# Minibinder substitutions against Ribonuclease 3

The target was the RNase III domain of Ribonuclease 3 from Colwellia psychrerythraea.

Target sequence: LARLTKKLGYEFNEPLLLVQALTHRSAKGAHNERLEFLGDSILGFVIAEALYDKFPKHDEGDLTRMRSSLVKGVTLAEVARDFNLGECLILGPGELKSGGHHRESILEDAIEAIIGAVYLDSN

Starting binder sequence: DNNYYLGLSKKEIKELVRFLEELIEALEAYVKGEGAPQYSQVDKPFVKFIIKIVKIILKKKKRKQ

Here is the predicted structure of the unmutated complex.
């Protein structure tokens, strides 16, 4: 986890929040689904607010497409891969055997959960 | 033309790349205490992490351009 924390550029006050963000529902313990929910909303808000300010003449459909292009699952999975997040995921045995540490949806959820965890830990 | 297969036109992509560059500049200015205060409700460490995320997104979008 020290290597991941260095790559993230953020040191957790509550390291268990990072552990929770890395924990898939297939594993035992507090898993990341509520953190993912929070992080998805926060990231979407930051991007949506900036889009709203920058593109005042684009309609809602345009803004929605723009936001989705920036933060869609494949993009967030690529962000997670840049952090080598797959190596740090806590998966149940079946999920690990099926290659869950490379799965786009699991990687996306984990990076969103980390965003939520950083938000909670830093505020 | 709204049917870009979940994507955007090349013109729209270029606009978003510039948007991401400007967003990064605004966030960095906020962290330094120099810029617009639109992110004043979140702590600077969180904003620094968001900058890192947006920079990676920018890098990926430039490669697809």
């Amino acid at each position: 986890l020290a290597r991941l924390t260095k790559k993230l550029g953020y040191e957790f006050n509550e390291p268990l929040l990072l552990v929770q963000a890395l924990t898939h529902r297939s594993a035992k313990g507090a898993h990341n689904e509520r953190l993912e929910f929070l992080g998805d909303s926060i990231l979407g808000f930051v991007i949506a607010e900036a889009l709203y300010d920058k593109f005042p003449k684009h309609d809602e459909g345009d803004l929605t497409r723009m936001r989705s292009s920036l933060v869609k699952g494949v993009t967030l999975a690529e962000v997670a891969r840049d952090f080598n997040l797959g190596e740090c995921l806590i998966l149940g045995p079946g999920e690990l055997k099926s290659g869950g540490h490379h799965r786009e949806s699991i990687l996306e959820d984990a990076i969103e959960a980390i965003i939520g965890a950083v938000y909670l830990d830093s505020n | 033309d709204n049917n870009y297969y979940l994507g955007l036109s090349k013109k729209e992509i270029k606009e978003l790349v510039r948007f991401l560059e400007e967003l990064i500049e605004a966030l960095e200015a906020y962290v330094k205490g120099e810029g617009a205060p639109q992110y004043s409700q979140v702590d600077k460490p969180f904003v620094k992490f968001i900058i890192k995320i947006v920079k990676i997104i920018l890098k990926k979008k430039k490669r697809k351009q």

All complexes were modelled, and the binding outcomes drawn from them were predictions, not measurements.

## 1. p.Phe49Leu

In helix 2 of the starting binder, the initial baseline, Phe49 lay against target Leu8, Ile114, Ile115 and Val118. The p.Phe49Leu mutant was predicted to bind about as strongly as the baseline and was not kept. Leucine lost Ile114 but held the others, suggesting that a smaller hydrophobic side chain sufficed.

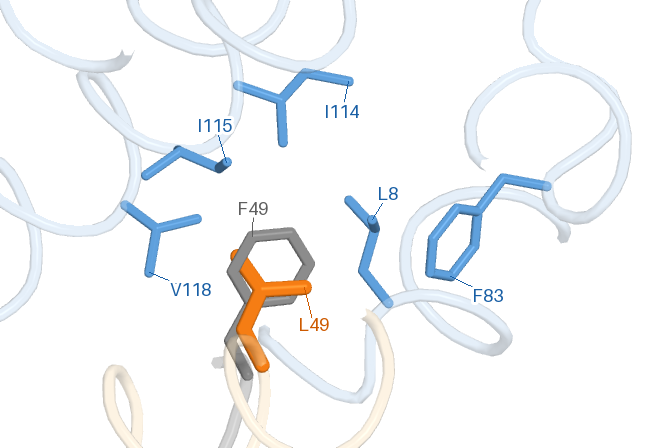
p.Phe49Leu (old side chain gray, new one orange) with target Leu8, Phe83, Ile114, Ile115 and Val118 (blue). Here and below, any dashes link polar atoms that lie close in one sampled model; some don't hold up in repeat predictions, and the text doesn't count them.

## 2. p.Phe49Asn

Asparagine replaced the same binder phenylalanine on that hydrophobic patch. Per the model, p.Phe49Asn probably lowered affinity, and it was dropped. No reliable pose emerged, but a polar amide plausibly suited this surface less than phenylalanine or leucine did.

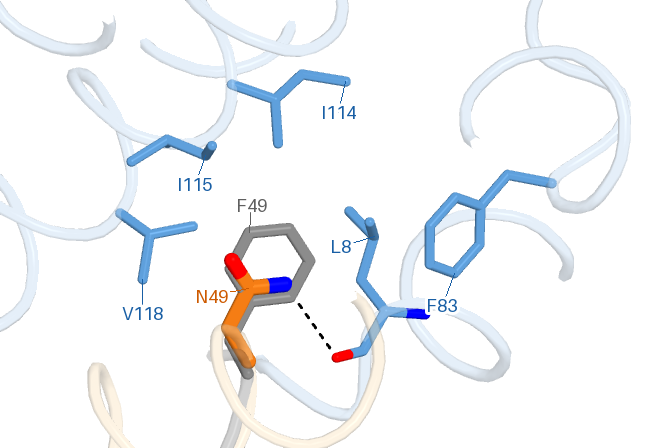
p.Phe49Asn with target Leu8, Ile114, Ile115 and Val118.

## 3. p.Lys52Arg

Binder Lys52, in helix 2, rested on target Leu8 and Phe83. With p.Lys52Arg, predicted recognition roughly equalled the baseline's, so lysine stayed. Arginine kept that packing and added hydrogen bonds to the backbone of target Lys7 and Leu8, which perhaps only replaced bonds to water.

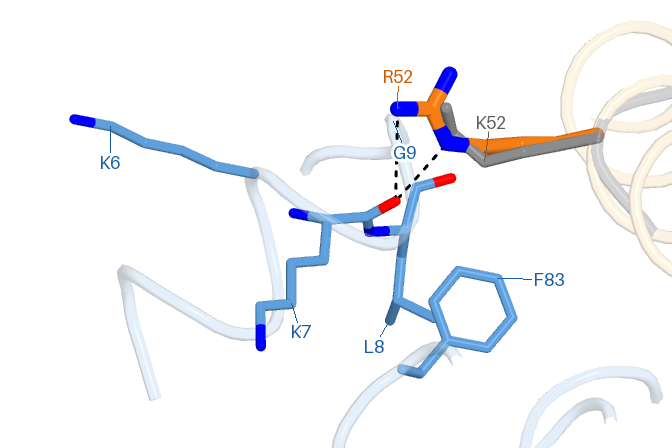
p.Lys52Arg with target Lys7, Leu8 and Phe83.

## 4. p.Leu16Phe and p.Tyr39Asn

Binder Leu16, in helix 1, contacted target Phe55, Met66 and Leu70, while binder loop residue Tyr39 grazed target Glu49. In our computational screen, p.Leu16Phe with p.Tyr39Asn was predicted to weaken binding, and neither was kept. The complex could not be modelled with confidence, and this mutant could not separate the two effects.

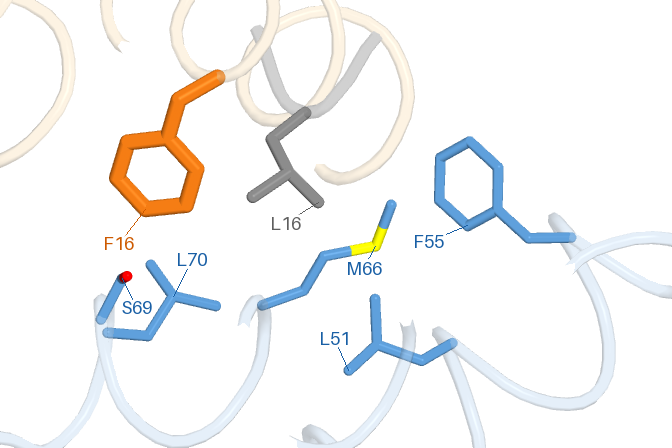
p.Leu16Phe with target Phe55, Met66 and Leu70.

## 5. p.Lys61Ala

Binder Lys61, in helix 2, touched target Leu70, hydrogen-bonded to Thr75 and the Ser69 backbone, and lay near the like-charged Lys72. Taking on p.Lys61Ala was expected to bring little change in binding, and the baseline stood. Alanine made no lasting contact, and the links from binder Leu16 to target Met66 and binder Glu22 to target Lys54 disappeared. Reduced repulsion and new packing of binder Ile53 and Ile57 against target Val79 may have compensated.

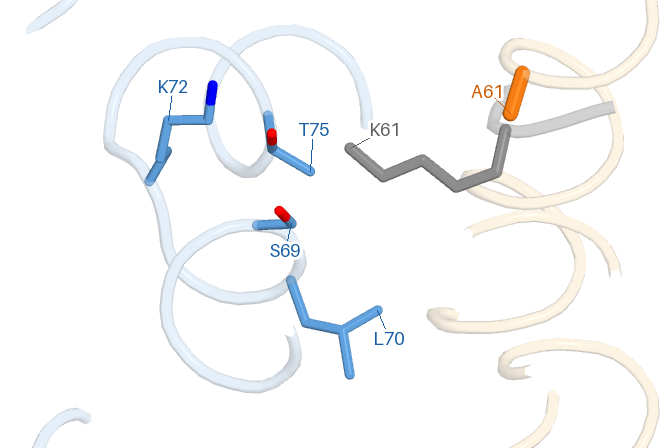
p.Lys61Ala with target Ser69, Leu70, Lys72 and Thr75.

## 6. p.Phe19Leu and p.Asp43Ser

Binder Phe19, in helix 1, sat against target Ala50, Leu51, Lys54, Phe55 and Leu70. Binder loop residue Asp43 touched target Ser122 and Asn123, with a backbone hydrogen bond to the latter. After p.Phe19Leu and p.Asp43Ser, predicted affinity was higher, and this mutant became the baseline.

Leucine retained all but Leu70. Serine kept the backbone bond and hydrogen-bonded to the side chain and backbone of target Ser122, while binder Gly7 gained a backbone hydrogen bond to target Arg65. Better polar pairing or an easier hydrophobic fit may have helped, but neither substitution was tested alone.

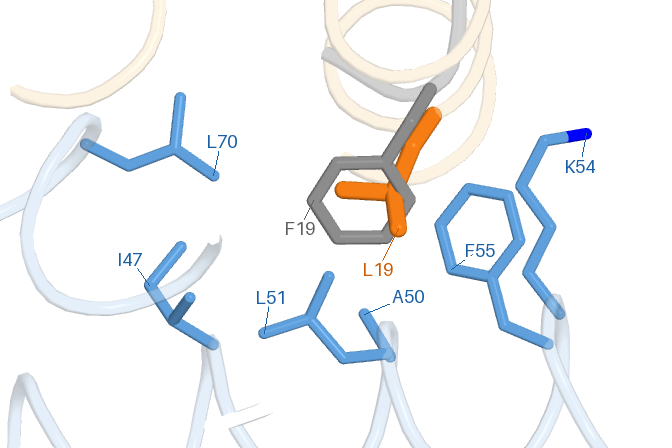
p.Phe19Leu with target Ala50, Leu51, Lys54, Phe55 and Leu70.

## 7. p.Tyr4Ser

Binder loop residue Tyr4 only brushed target Arg65. In the p.Tyr4Ser mutant, modelled binding was about as strong as in the baseline, which was retained. Serine had no stable partner, and binder Gly7 lost its bond to target Arg65, suggesting that neither contact mattered much.

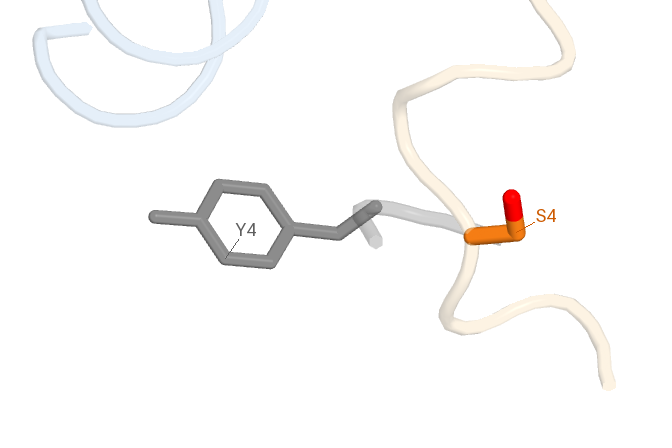
p.Tyr4Ser, with the old binder laid onto the new pose and no target residue close enough to draw.

## 8. p.Arg18Met

Binder Arg18, in helix 1, made marginal contact with target Lys54. Per the model, p.Arg18Met probably did not alter affinity, and it was set aside. Methionine likewise skimmed that lysine, and binder Ile53 picked up target Val79. The neighbouring positive charges had apparently cost little.

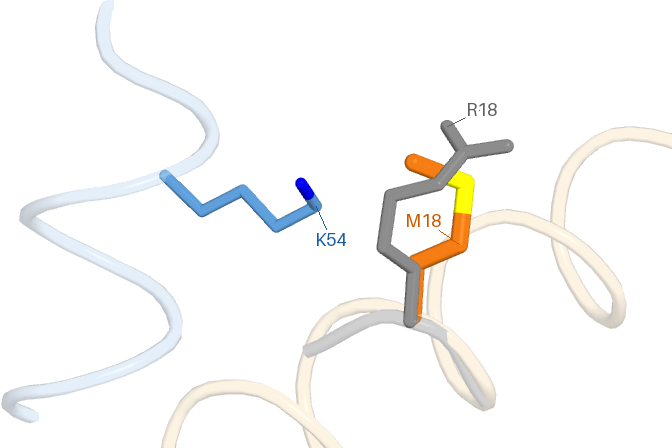
p.Arg18Met with target Lys54.

## 9. p.Tyr4Asn

Asparagine replaced binder Tyr4, the loop residue at the edge of target Arg65. Predicted recognition was about level with the baseline's, so tyrosine remained. Asparagine found no regular partner; binder Ile53 gained target Val79, and binder Leu8 lost target Ser69. As with serine, the position seemed peripheral.

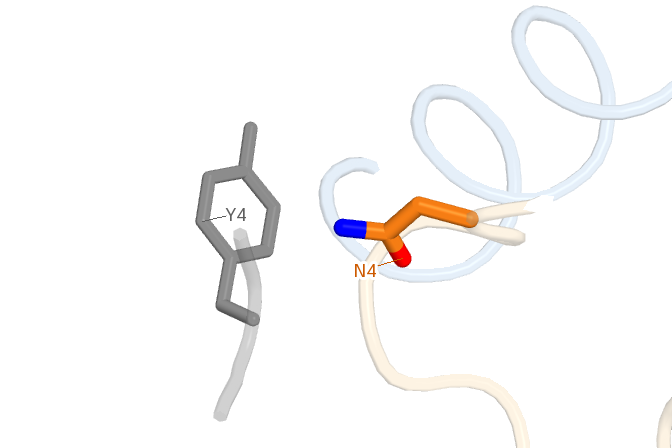
p.Tyr4Asn, with the old binder overlaid on the new pose and no target residue within drawing range.

## 10. p.Val42Phe

Binder loop residue Val42 scarcely reached target Tyr119 and Asn123. In our screen, p.Val42Phe was predicted to strengthen binding greatly, and it joined the baseline.

The ring settled against target Ile42, Phe45, Val46 and Tyr119, probably burying hydrophobic surface that valine was too short to cover. Binder Ile53 also gained target Val79. These gains evidently outweighed losing the binder's Gly7 hydrogen bond and the packing of its Leu16 and Ser43 against target Phe55 and Ser122, respectively.

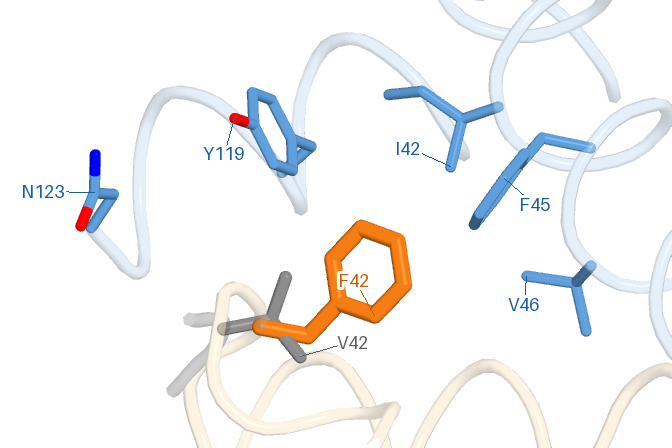
p.Val42Phe with target Ile42, Phe45, Val46 and Tyr119.

## 11. p.Lys60Asn

Binder Lys60, in helix 2, lay along target Glu78 and formed a salt bridge with Asp82. Adopting p.Lys60Asn was expected to leave binding much the same, and lysine was kept. Asparagine hardly reached Glu78, but binder Lys59 took over the bridge, possibly cushioning the change. Binder Leu23 and Phe42 lost target Ala50 and Phe45, respectively.

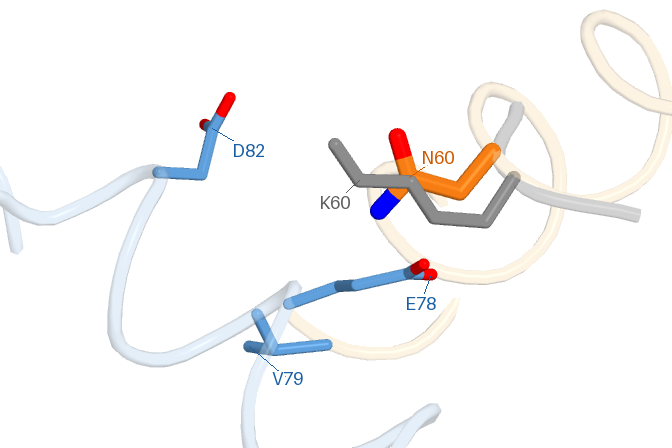
p.Lys60Asn with target Glu78, Val79 and Asp82.

## 12. p.Leu16Phe

In this baseline, binder Leu16 in helix 1 touched target Met66 and Leu70. After p.Leu16Phe alone, computed affinity was lower, and leucine stayed. Phenylalanine met the same residues, so the contacts did not explain the decline; the bulkier ring may have fitted less comfortably.

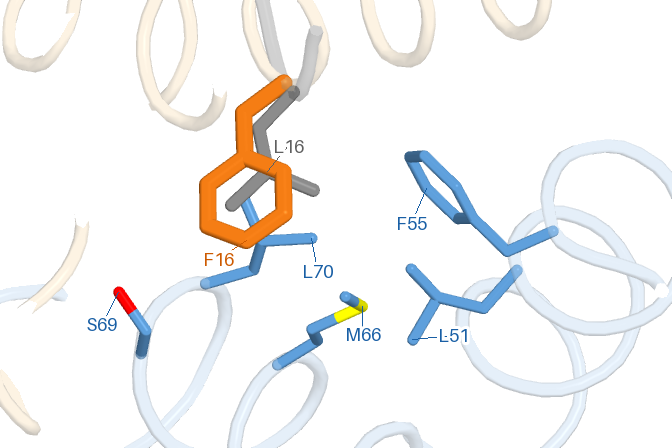
p.Leu16Phe with target Phe55, Met66, Ser69 and Leu70.

## 13. p.Lys61Phe

Binder Lys61 in helix 2 still contacted target Leu70 and hydrogen-bonded to Thr75 and the Ser69 backbone. The p.Lys61Phe mutant was predicted to bind more strongly than the baseline and replaced it.

Phenylalanine gave up the hydrogen bonds and covered target Ser69 and Leu70. Binder Leu6 gained target Ser69 and Val74, and binder Gly7 regained its bond to target Arg65. Since alanine had been neutral on an earlier baseline, added packing was a likelier cause than charge removal alone.

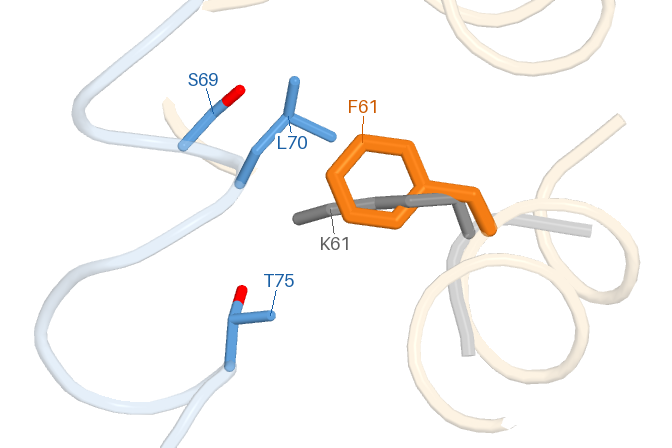
p.Lys61Phe with target Ser69, Leu70 and Thr75.

## 14. p.Ile57Met

Binder Ile57, in helix 2, leaned on target Leu70 and Thr75. Per the model, p.Ile57Met probably left affinity unchanged, and it was not carried forward. Methionine reached target Leu43 instead, apparently an even trade.

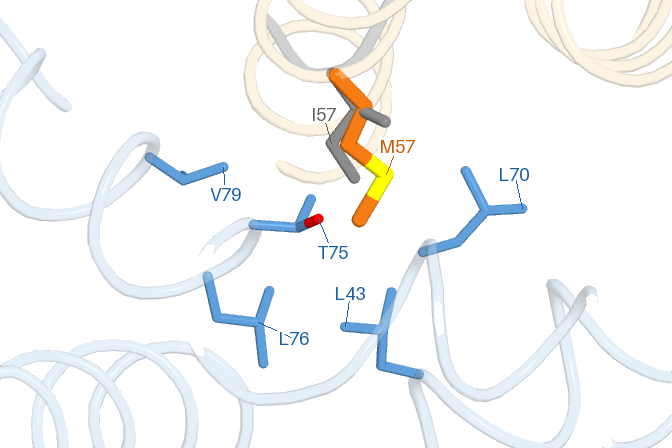
p.Ile57Met with target Leu43, Leu70 and Thr75.

## 15. p.Leu16Phe and p.Leu19Ile

In helix 1, binder Leu16 contacted target Phe55, Met66 and Leu70, and binder Leu19 contacted target Ala50, Leu51, Lys54 and Phe55. With p.Leu16Phe and p.Leu19Ile, predicted recognition was far poorer than in the baseline, and both were dropped.

Phenylalanine exchanged target Phe55 for Ser69, and isoleucine lost Ala50 and Leu51. Binder Leu6, Gly7 and Leu8 lost target Val74, Arg65 and Met66, respectively. Beta-branched isoleucine may have compounded a poorly fitting ring, although p.Leu19Ile was never tested alone.

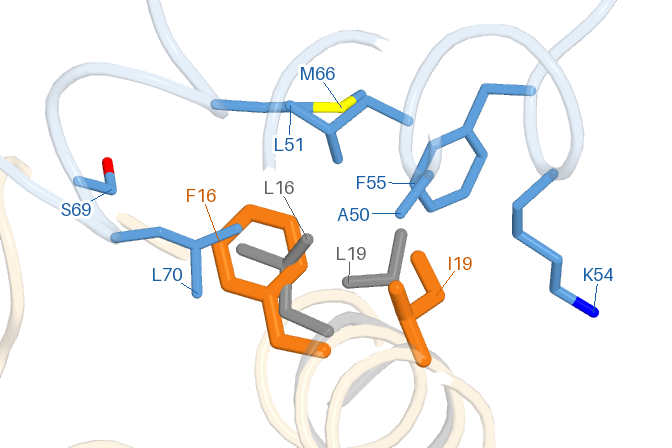
p.Leu16Phe and p.Leu19Ile with target Ala50, Leu51, Phe55, Met66 and Leu70.

## 16. p.Ile53Trp

Binder Ile53, in helix 2, nestled against target Val79 and Ile111. Our screen predicted that p.Ile53Trp would weaken binding, so isoleucine remained. Tryptophan kept Val79 and reached target Leu43, Val71 and Leu76, but lost Ile111. Binder Leu6, Pro45 and Ile56 lost target Val74, Tyr10 and Asp82, respectively, suggesting that the large ring disturbed the wider fit.

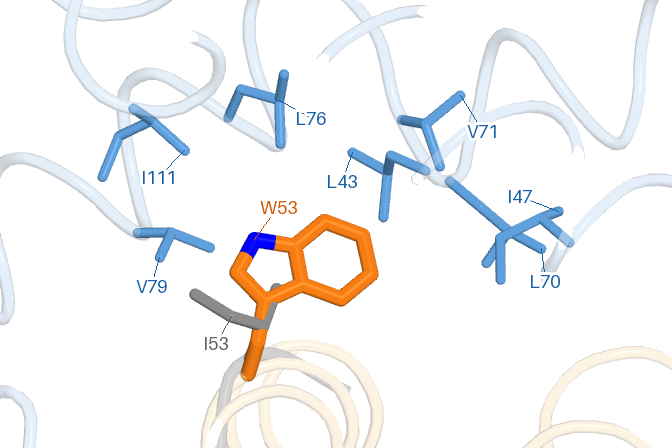
p.Ile53Trp with target Leu43, Val71, Leu76, Val79 and Ile111.

## The resulting design

The best design overall carried p.Phe19Leu, p.Val42Phe, p.Asp43Ser and p.Lys61Phe. It was predicted to bind far better than the start, with a confidently modelled interface.

Final sequence: DNNYYLGLSKKEIKELVRLLEELIEALEAYVKGEGAPQYSQFSKPFVKFIIKIVKIILKKFKRKQ

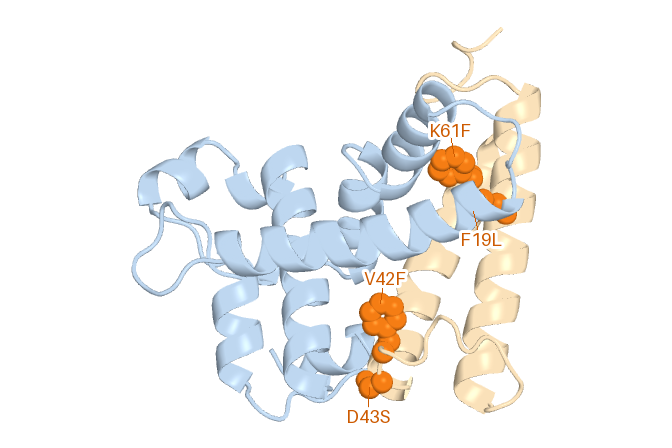
The whole final complex, with the target pale blue, the binder pale orange and side chains that differ from the start as orange spheres.

## What the predictions favored

The predictions favored broad hydrophobic coverage, with phenylalanine at binder position 42, against target Ile42, Val46 and Tyr119, and at 61, against target Ser69 and Leu70. Leucine at 19 and a small, hydrogen-bonding serine at 43 were favored as a pair.

Binder Leu16, Leu19 and Leu23 in helix 1 and Phe46, Phe49, Ile53, Ile56 and Ile57 in helix 2 supplied much of the remaining packing, with leucine tolerated at 49 and methionine at 57. Binder Glu12, Glu22 and Lys60 formed salt bridges with target Arg65, Lys54 and Asp82, respectively. The substitutions tried at binder positions 4, 18, 52 and 60 made little predicted difference.

The models argued against polar asparagine at binder position 49, against large rings in place of the aliphatic side chains at 16 and 53, and most strongly against combining phenylalanine at 16 with isoleucine at 19.